Substitutions in a nanobody against a LytTR family regulator

The target was a LytTR family transcriptional regulator from Spirosoma validum, possibly a single domain of it. The site lay across several strands and neighbouring loops, with a mixture of charged, aliphatic and aromatic side chains.

Target sequence: MKAVGKVFTYKPAVPLTSPLAAEEPFLFVKEDRQLIRVSLREIISLESLRDYVKITTSTQQIVTRQTLGYYEELLPGEQFLRIHRSFIVAKAKIISMTESRINVPGQMLPIGRYYKPRVLEQLQVRELL

Starting nanobody: QVQLQESGGGLVQAGGSLRLSCAASGSLSGIIISGWYRQAPGKEREFVAAIIYDGREDYADSVKGRFTISRDNAKNTVYLQMNSLKPEDTAVYYCAVIQESYMAKEYWGQGTQVTVSS

This is the structural model for those sequences.
């Protein structure tokens, strides 16, 4: 039986007039002997590196021993999209795409052949754009 | 391309020590994880230890406290110091690196035999 991680919703003390402060979901990522809090909104991409996943955010990169499939099940599917056997991207961070690539901040990532139909469907991409 | 050459394996009595070396050559920029795996006869290859580009060390539970991974960047060599060896540590030990470029690639050495007798 695999351990199942959890996504947490942070409710900050500041008033709800700040959209960034209200109900910001996050997760804990194990790094060495500690847990690092990572806001889901800051996540750009996740990359599988054999026994590790590299999580890239706007401010940092976190390498943790875990599978990409674990995160695919953990992360909300309306916000994150598996585009390749080795990559998950945050939909909100997609800058542009081609037939075979997705551009996110600092990275041009391949779309795996198996994943392409779902990627196009999920992103509602029209070929003539 | 990265080529990896392991050395330092051999026969040792239980309780003894060995140091494995993994010398890397070729195009070495972008290596983000260097590590050791092992495979005993009839078993799947299993993670042993790794050192991450930022210097963090990671170990399988079965070797924590007995094995130490280290890196000498001047020699492009990764070491595995194995102390307090047990017969269940007997395996072929493989060096592996993950290099990040356009797409991450895995490179493996040919393996070195470690045999721990009782």
């Amino acid at each position: 039986m695999k351990a199942v991680g959890k996504v947490f919703t942070y409710k900050p003390a500041v008033p709800l007039t700040s959209p960034l402060a209200a109900e910001e979901p996050f997760l804990f990522v194990k790094e060495d002997r500690q847990l690092i809090r990572v806001s889901l909104r800051e996540i750009i991409s996740l990359e599988s590196l054999r026994d590790y996943v590299k999580i890239t955010t706007s401010t940092q990169q976190i390498v943790t021993r875990q599978t990409l499939g674990y995160y695919e099940e953990l992360l909300p599917g309306e916000q994150f999209l598996r585009i390749h056997r080795s990559f998950i991207v945050a939909k909100a961070k997609i800058i542009s795409m081609t037939e075979s690539r997705i551009n996110v901040p600092g990275q041009m990532l391949p779309i795996g052949r198996y994943y392409k139909p779902r990627v196009l469907e999920q992103l509602q991409v029209r070929e003539l754009l | 391309q990265v080529q990896l050459q392991e050395s330092g394996g051999g026969l040792v009595q239980a309780g003894g020590s060995l140091r494995l070396s993994c010398a890397a050559s070729g195009s070495l920029s972008g290596i983000i994880i260097s590590g050791w795996y092992r495979q005993a006869p009839g078993k799947e290859r299993e993670f042993v230890a790794a050192i991450i580009y930022d210097g963090r060390e990671d170990y399988a539970d079965s070797v924590k406290g007995r094995f130490t991974i280290s890196r000498d960047n001047a020699k492009n060599t990764v070491y595995l110091q194995m102390n307090s060896l047990k017969p269940e540590d007997t395996a072929v030990y493989y060096c592996a690196v993950i290099q990040e470029s356009y797409m991450a690639k895995e490179y493996w050495g040919q393996g070195t035999q470690v045999t721990v007798s009782s």

All structures and changes in binding were predictions, and none was measured. Numbering runs sequentially along each chain, without an antibody scheme. Substituted residues belong to the binder, and the residues they touch belong to the target. Each mutant was made from, and compared with, the best design so far, initially the starting nanobody, which could not be reliably placed on the target.

(1) Y59D replaced a CDR2 tyrosine whose contacts were unknown. The mutant scored above the start and became the best design so far. Asp59 only grazed Arg65, but its negative charge may have suited that basic neighbourhood.

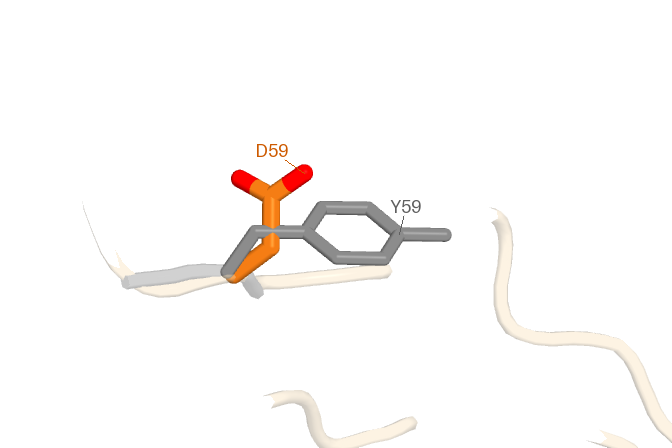
Y59D, with the old side chain gray and the new one orange; target residues, blue in other close-ups, are too distant to be drawn. Here and below, any dashes link polar atoms that lie close in one sampled model; the discussion ignores those that don't recur across predictions.

(2) D58E+D59Y altered Asp58, which hydrogen-bonded to Tyr52 and formed a salt bridge with Arg65, and Asp59, at the edge of Arg65. The mutant was predicted to bind far more weakly. No reliable binding mode remained. Restoring Tyr59 might alone explain this, so the longer acid at 58 could not be judged.

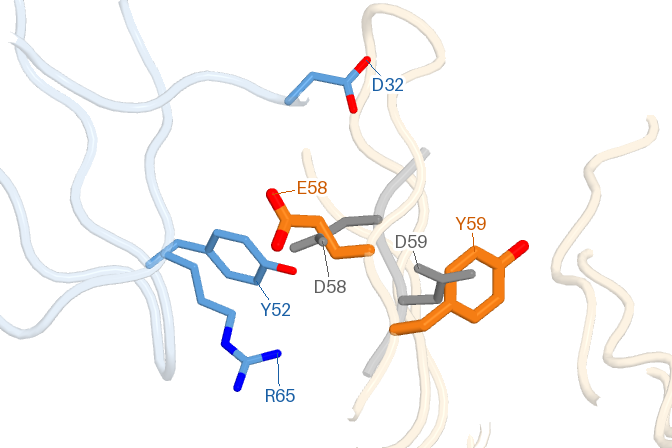
D58E+D59Y, with target Asp32, Tyr52 and Arg65.

(3) R56Y+M103P changed CDR2 Arg56, which lay against Glu31 and Asp32, paired with Glu31 and hydrogen-bonded to the Val63 backbone, and CDR3 Met103, which touched Pro110. The mutant scored far above the best design so far and replaced it. Tyr56 kept all but the salt bridge, while Pro103 added His84 and Phe87. Binder Tyr53 gained Val63, binder Tyr102 gained Phe87 and Gln107, and binder Asp54 escaped the like charge of Glu31. Broader packing probably helped, though neither substitution was isolated.

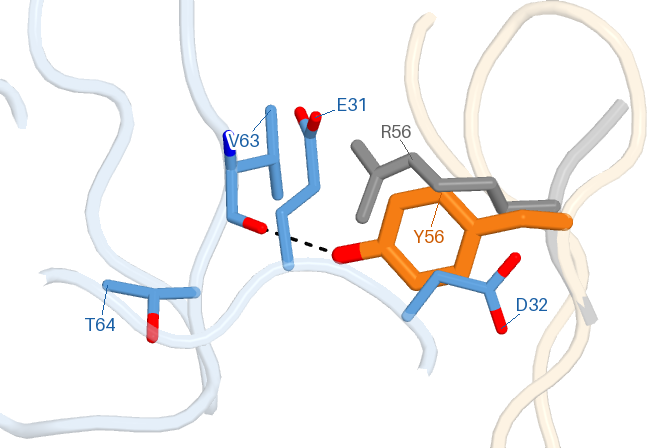
R56Y, with target Glu31, Asp32, Val63 and Thr64.

(4) I33L rearranged a CDR1 side chain resting on Leu49 and Tyr52. The substitution was expected to hurt. Leu33 kept only Tyr52, suggesting that isoleucine's branching was better suited to reaching both hydrophobic partners.

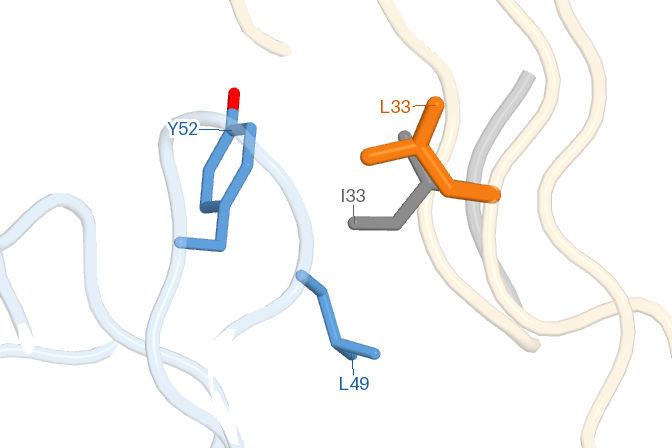
I33L, with target Leu49 and Tyr52.

(5) D59Y+I98V+Y102F+E106Y altered a backbone hydrogen bond partner of Arg65 (Asp59) and three CDR3 residues: Ile98 on Leu49, Tyr102 on Phe87, Gln107 and Leu109, and Glu106, salt-bridged to Arg50. The mutant scored far lower and could not be placed reliably. Removing two acids near target arginines was a plausible cause.

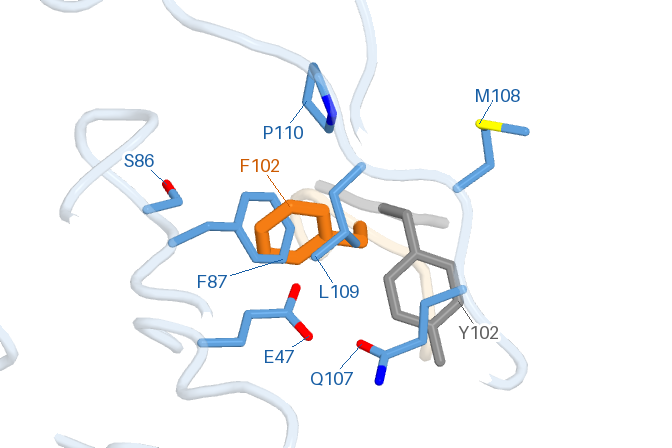
Y102F laid onto the earlier pose, with target Phe87, Gln107 and Leu109 among the residues drawn.

(6) D59E+I98V lengthened the acid whose backbone bonded to Arg65 and shortened the side chain on Leu49. Much weaker binding was predicted. Val98 still reached Leu49, but Glu59 only brushed Arg65, and binder Ala104 lost its backbone hydrogen bond to Glu47. The two lost bonds may have outweighed the conserved chemistry.

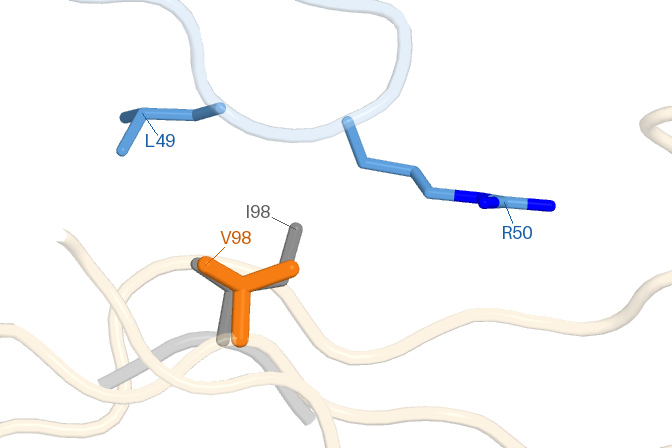
I98V, with target Leu49 and Arg50.

(7) I32L changed another CDR1 contact with Leu49. The mutant scored below the best design so far. Leu32 retained that contact, but binder Tyr53 left Val63 and binder Asp54 approached the like-charged Glu31, so the cost may have arisen indirectly in CDR2.

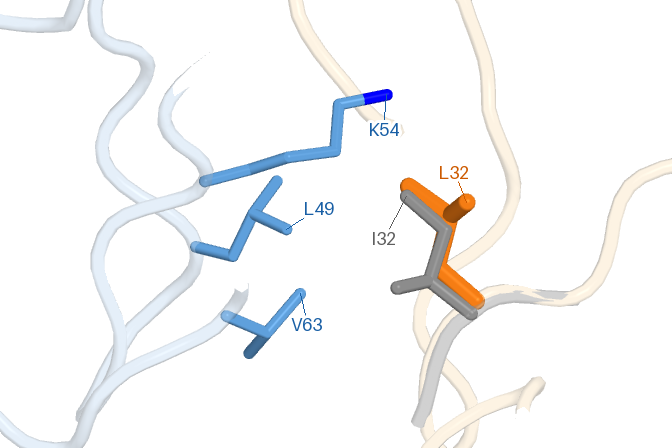
I32L, with target Leu49, Lys54 and Val63.

(8) E106D shortened the glutamate that both lay against Arg50 and formed a salt bridge with it. This was expected to hurt. Asp106 kept the bridge without the packing, although binder Val97 and Ile98 gained contacts with Arg50. Glutamate's extra methylene therefore seemed useful beyond its charge.

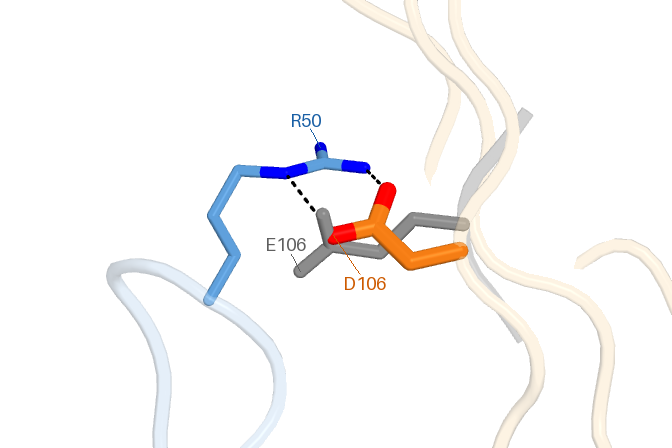
E106D, with target Arg50.

(9) I32V+P103L replaced Ile32, on Leu49, and Pro103, on His84, Phe87 and Pro110. The mutant was predicted to bind far more weakly. Val32 held Leu49, but Leu103 lost His84. Binder Tyr102 exchanged Phe87 for target Arg101 and Pro110, and binder Tyr37 no longer packed against Arg50. Losing the rigid proline may have repositioned CDR3, though Val32 could have contributed.

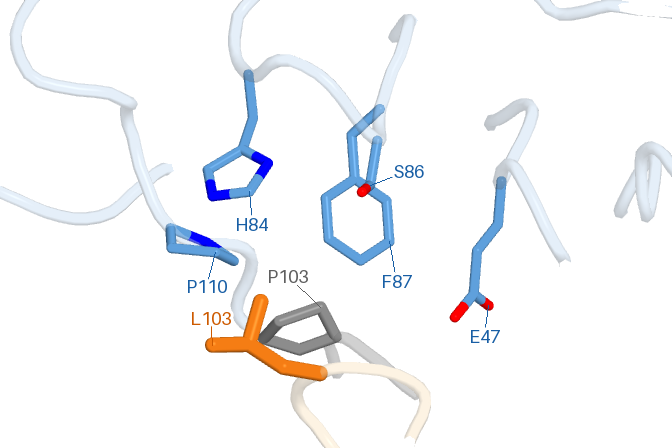
P103L, with target Glu47, His84, Ser86, Phe87 and Pro110.

(10) A50V+Y56F+E57D+E100A altered Ala50 on Tyr52, Tyr56 at Glu31, Asp32 and Val63, Glu57 at the fringe of Asp32, and Glu100, which paired with Lys54 while lying near Glu47. The mutant scored far lower, with no dependable pose. Crowding at Tyr52 or losing the Lys54 salt bridge could have been responsible.

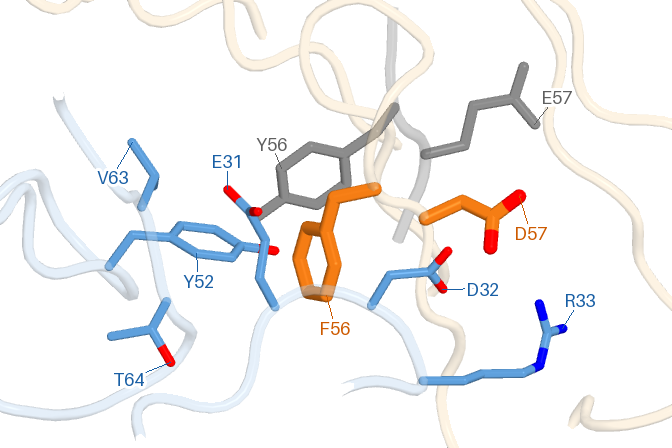
Y56F+E57D, with target residues including Glu31, Asp32, Tyr52 and Val63.

(11) Y53E+D58Y changed Tyr53, which hydrogen-bonded to Gln61 and touched Val63, and Asp58, the partner of Tyr52 and Arg65. The pair was expected to hurt greatly. The complex could no longer be modelled with confidence, perhaps because a bulky neutral ring could not replace the carboxylate beside Arg65.

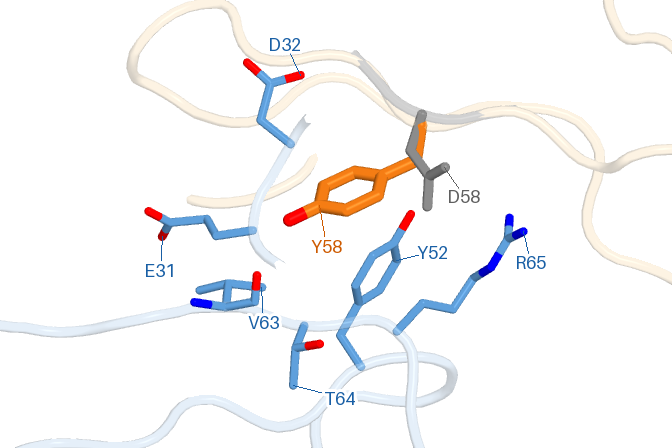
D58Y laid onto the earlier pose, with target residues including Tyr52 and Arg65.

(12) Y102K+P103V replaced the CDR3 pair covering His84, Phe87, Gln107, Leu109 and Pro110. Predicted binding was far weaker. Neither new residue held a stable contact, and hydrogen bonds from binder Tyr53 to Gln61 and binder Ala104 to Glu47 disappeared. A charged lysine and the loss of proline probably suited this largely nonpolar patch poorly.

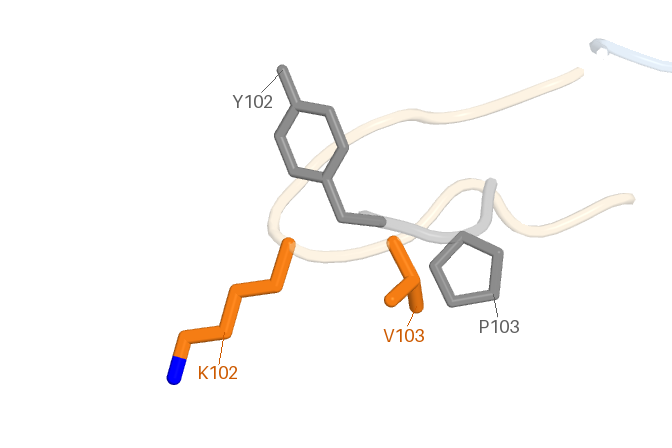
Y102K+P103V, with the old binder laid onto the new pose and no target residue near enough to draw.

(13) Y53V+Y56R+D58Y+A104S altered Tyr53 at Gln61 and Val63, Tyr56 at Glu31, Asp32 and Val63, Asp58 at Tyr52 and Arg65, and Ala104, backbone-bonded to Glu47. The mutant scored far below the best design so far, and its placement was uncertain. Every mutant lacking Asp58 had behaved this way, although always with other substitutions present.

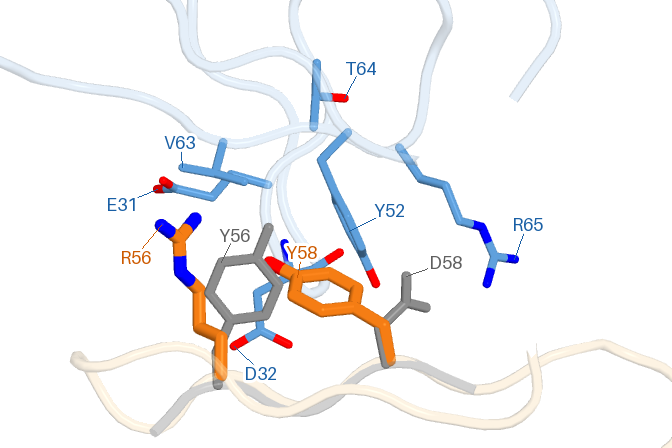
D58Y+Y56R laid onto the earlier pose, with target residues including Glu31, Asp32, Tyr52 and Arg65.

(14) A104R enlarged the small residue whose backbone bonded to Glu47. The mutant was predicted to bind much more weakly. Arg104 formed a salt bridge with Glu47 and touched Leu49, but lost the backbone bond and approached the positive Lys54, while binder Pro103 left Phe87. The long cation apparently disturbed the seating of the loop.

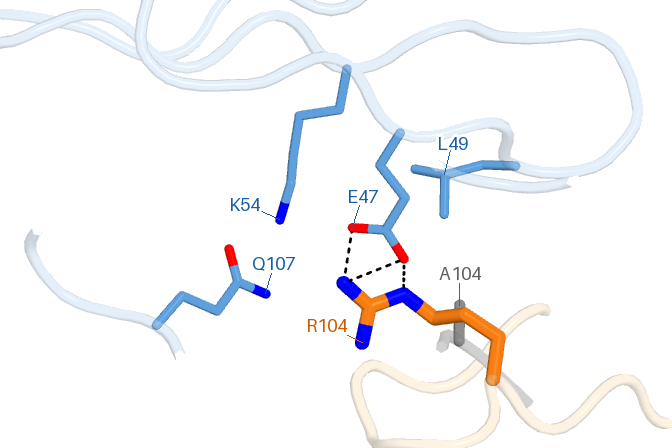
A104R, with target Glu47, Leu49, Lys54 and Gln107.

(15) Y53R+Y56F+E100K+A104S changed Tyr53 at Gln61 and Val63, Tyr56 at Glu31, Asp32 and Val63, Glu100 at Lys54, and Ala104 at Glu47. Together they were expected to hurt greatly, and no convincing pose emerged. Reversing the charge facing Lys54 was one possible reason.

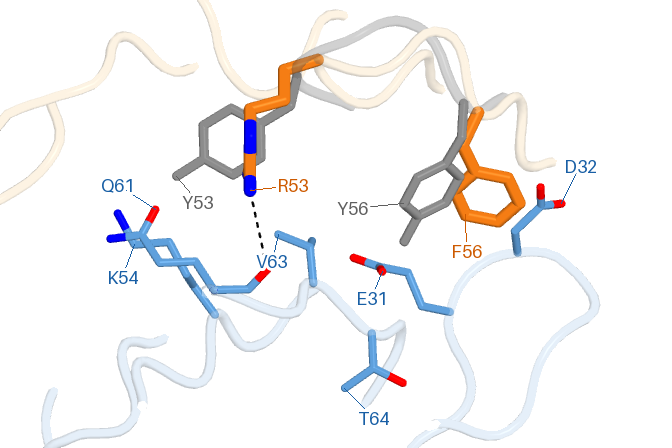
Y56F+Y53R, with target residues including Glu31, Asp32, Gln61 and Val63.

(16) D54N+Y56V+Y102I+A104S replaced Asp54, which had no lasting contact, Tyr56 at Glu31, Asp32 and Val63, Tyr102 at Phe87, Gln107 and Leu109, and Ala104 at Glu47. The mutant scored above the best design so far and was carried forward. Ser104 kept the backbone bond to Glu47 and added another hydrogen bond, neutral Asn54 grazed Glu31, and binder Glu100 moved clear of Glu47. Val56 kept only Asp32, Ile102 kept only Leu109, and binder Tyr53 lost Gln61 and Val63. Better polar matching may have outweighed the lost contacts, but no substitution could be credited alone.

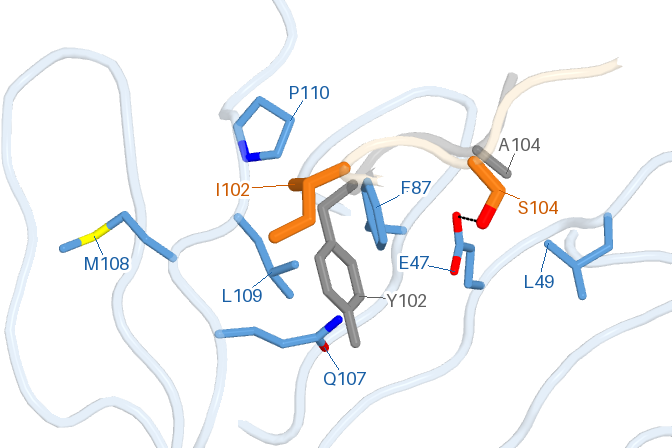
Y102I+A104S, with target residues including Glu47, Phe87, Gln107 and Leu109.

(17) I33F put an aromatic ring in place of the isoleucine spanning Leu49 and Tyr52. Far weaker binding was predicted. Like leucine, Phe33 kept only Tyr52. Binder Phe47 also lost Asp51, Ala50 lost Tyr52, and Asp58 no longer packed against Arg65, suggesting that the ring displaced its neighbours.

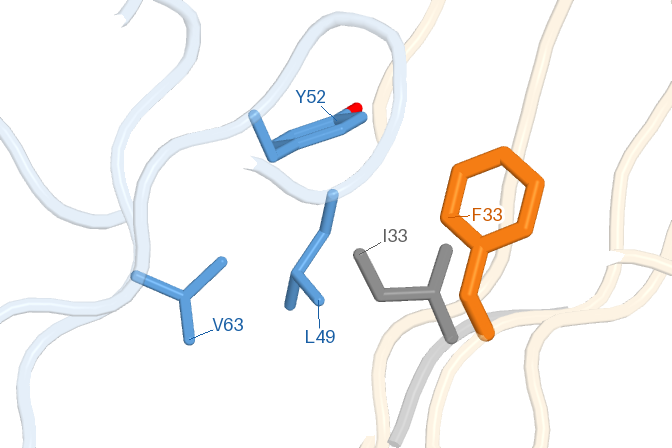
I33F, with target Leu49, Tyr52 and Val63.

Mutant 16 was the best overall. It carried D54N+R56V+Y59D+Y102I+M103P+A104S relative to the start, scored far above it, and had a confidently predicted interface.

Final nanobody: QVQLQESGGGLVQAGGSLRLSCAASGSLSGIIISGWYRQAPGKEREFVAAIIYNGVEDDADSVKGRFTISRDNAKNTVYLQMNSLKPEDTAVYYCAVIQESIPSKEYWGQGTQVTVSS

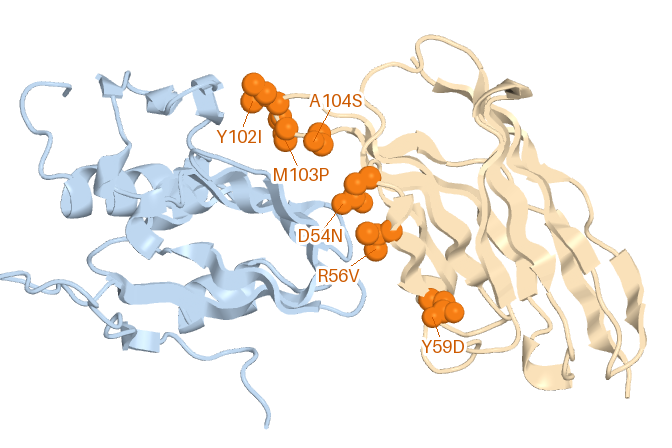
The final complex, with the target pale blue, the binder pale orange and side chains differing from the start as orange spheres.

The predictions favored a closely fitted hydrophobic centre, with binder Ile32, Ile33 and Ile98 on target Leu49, and binder Ile33, Phe47, Ala50 and Ile52 on target Tyr52. Around it, they favored binder acids facing target bases: Asp58 and Asp59 at Arg65, Glu100 at Lys54, and Glu106 at Arg50, against which framework Tyr37 and Trp108 also lay. In CDR3, the preferred combination was a hydrophobic residue at 102 on Leu109, proline at 103 on Phe87, and a small residue at 104 bonding to Glu47. Support for several of these positions came only from combined substitutions. The clearest changes to avoid, on these predictions, were replacing Ile32 with leucine or Ile33 with leucine or phenylalanine, shortening Glu106, restoring Tyr59, and placing arginine at 104.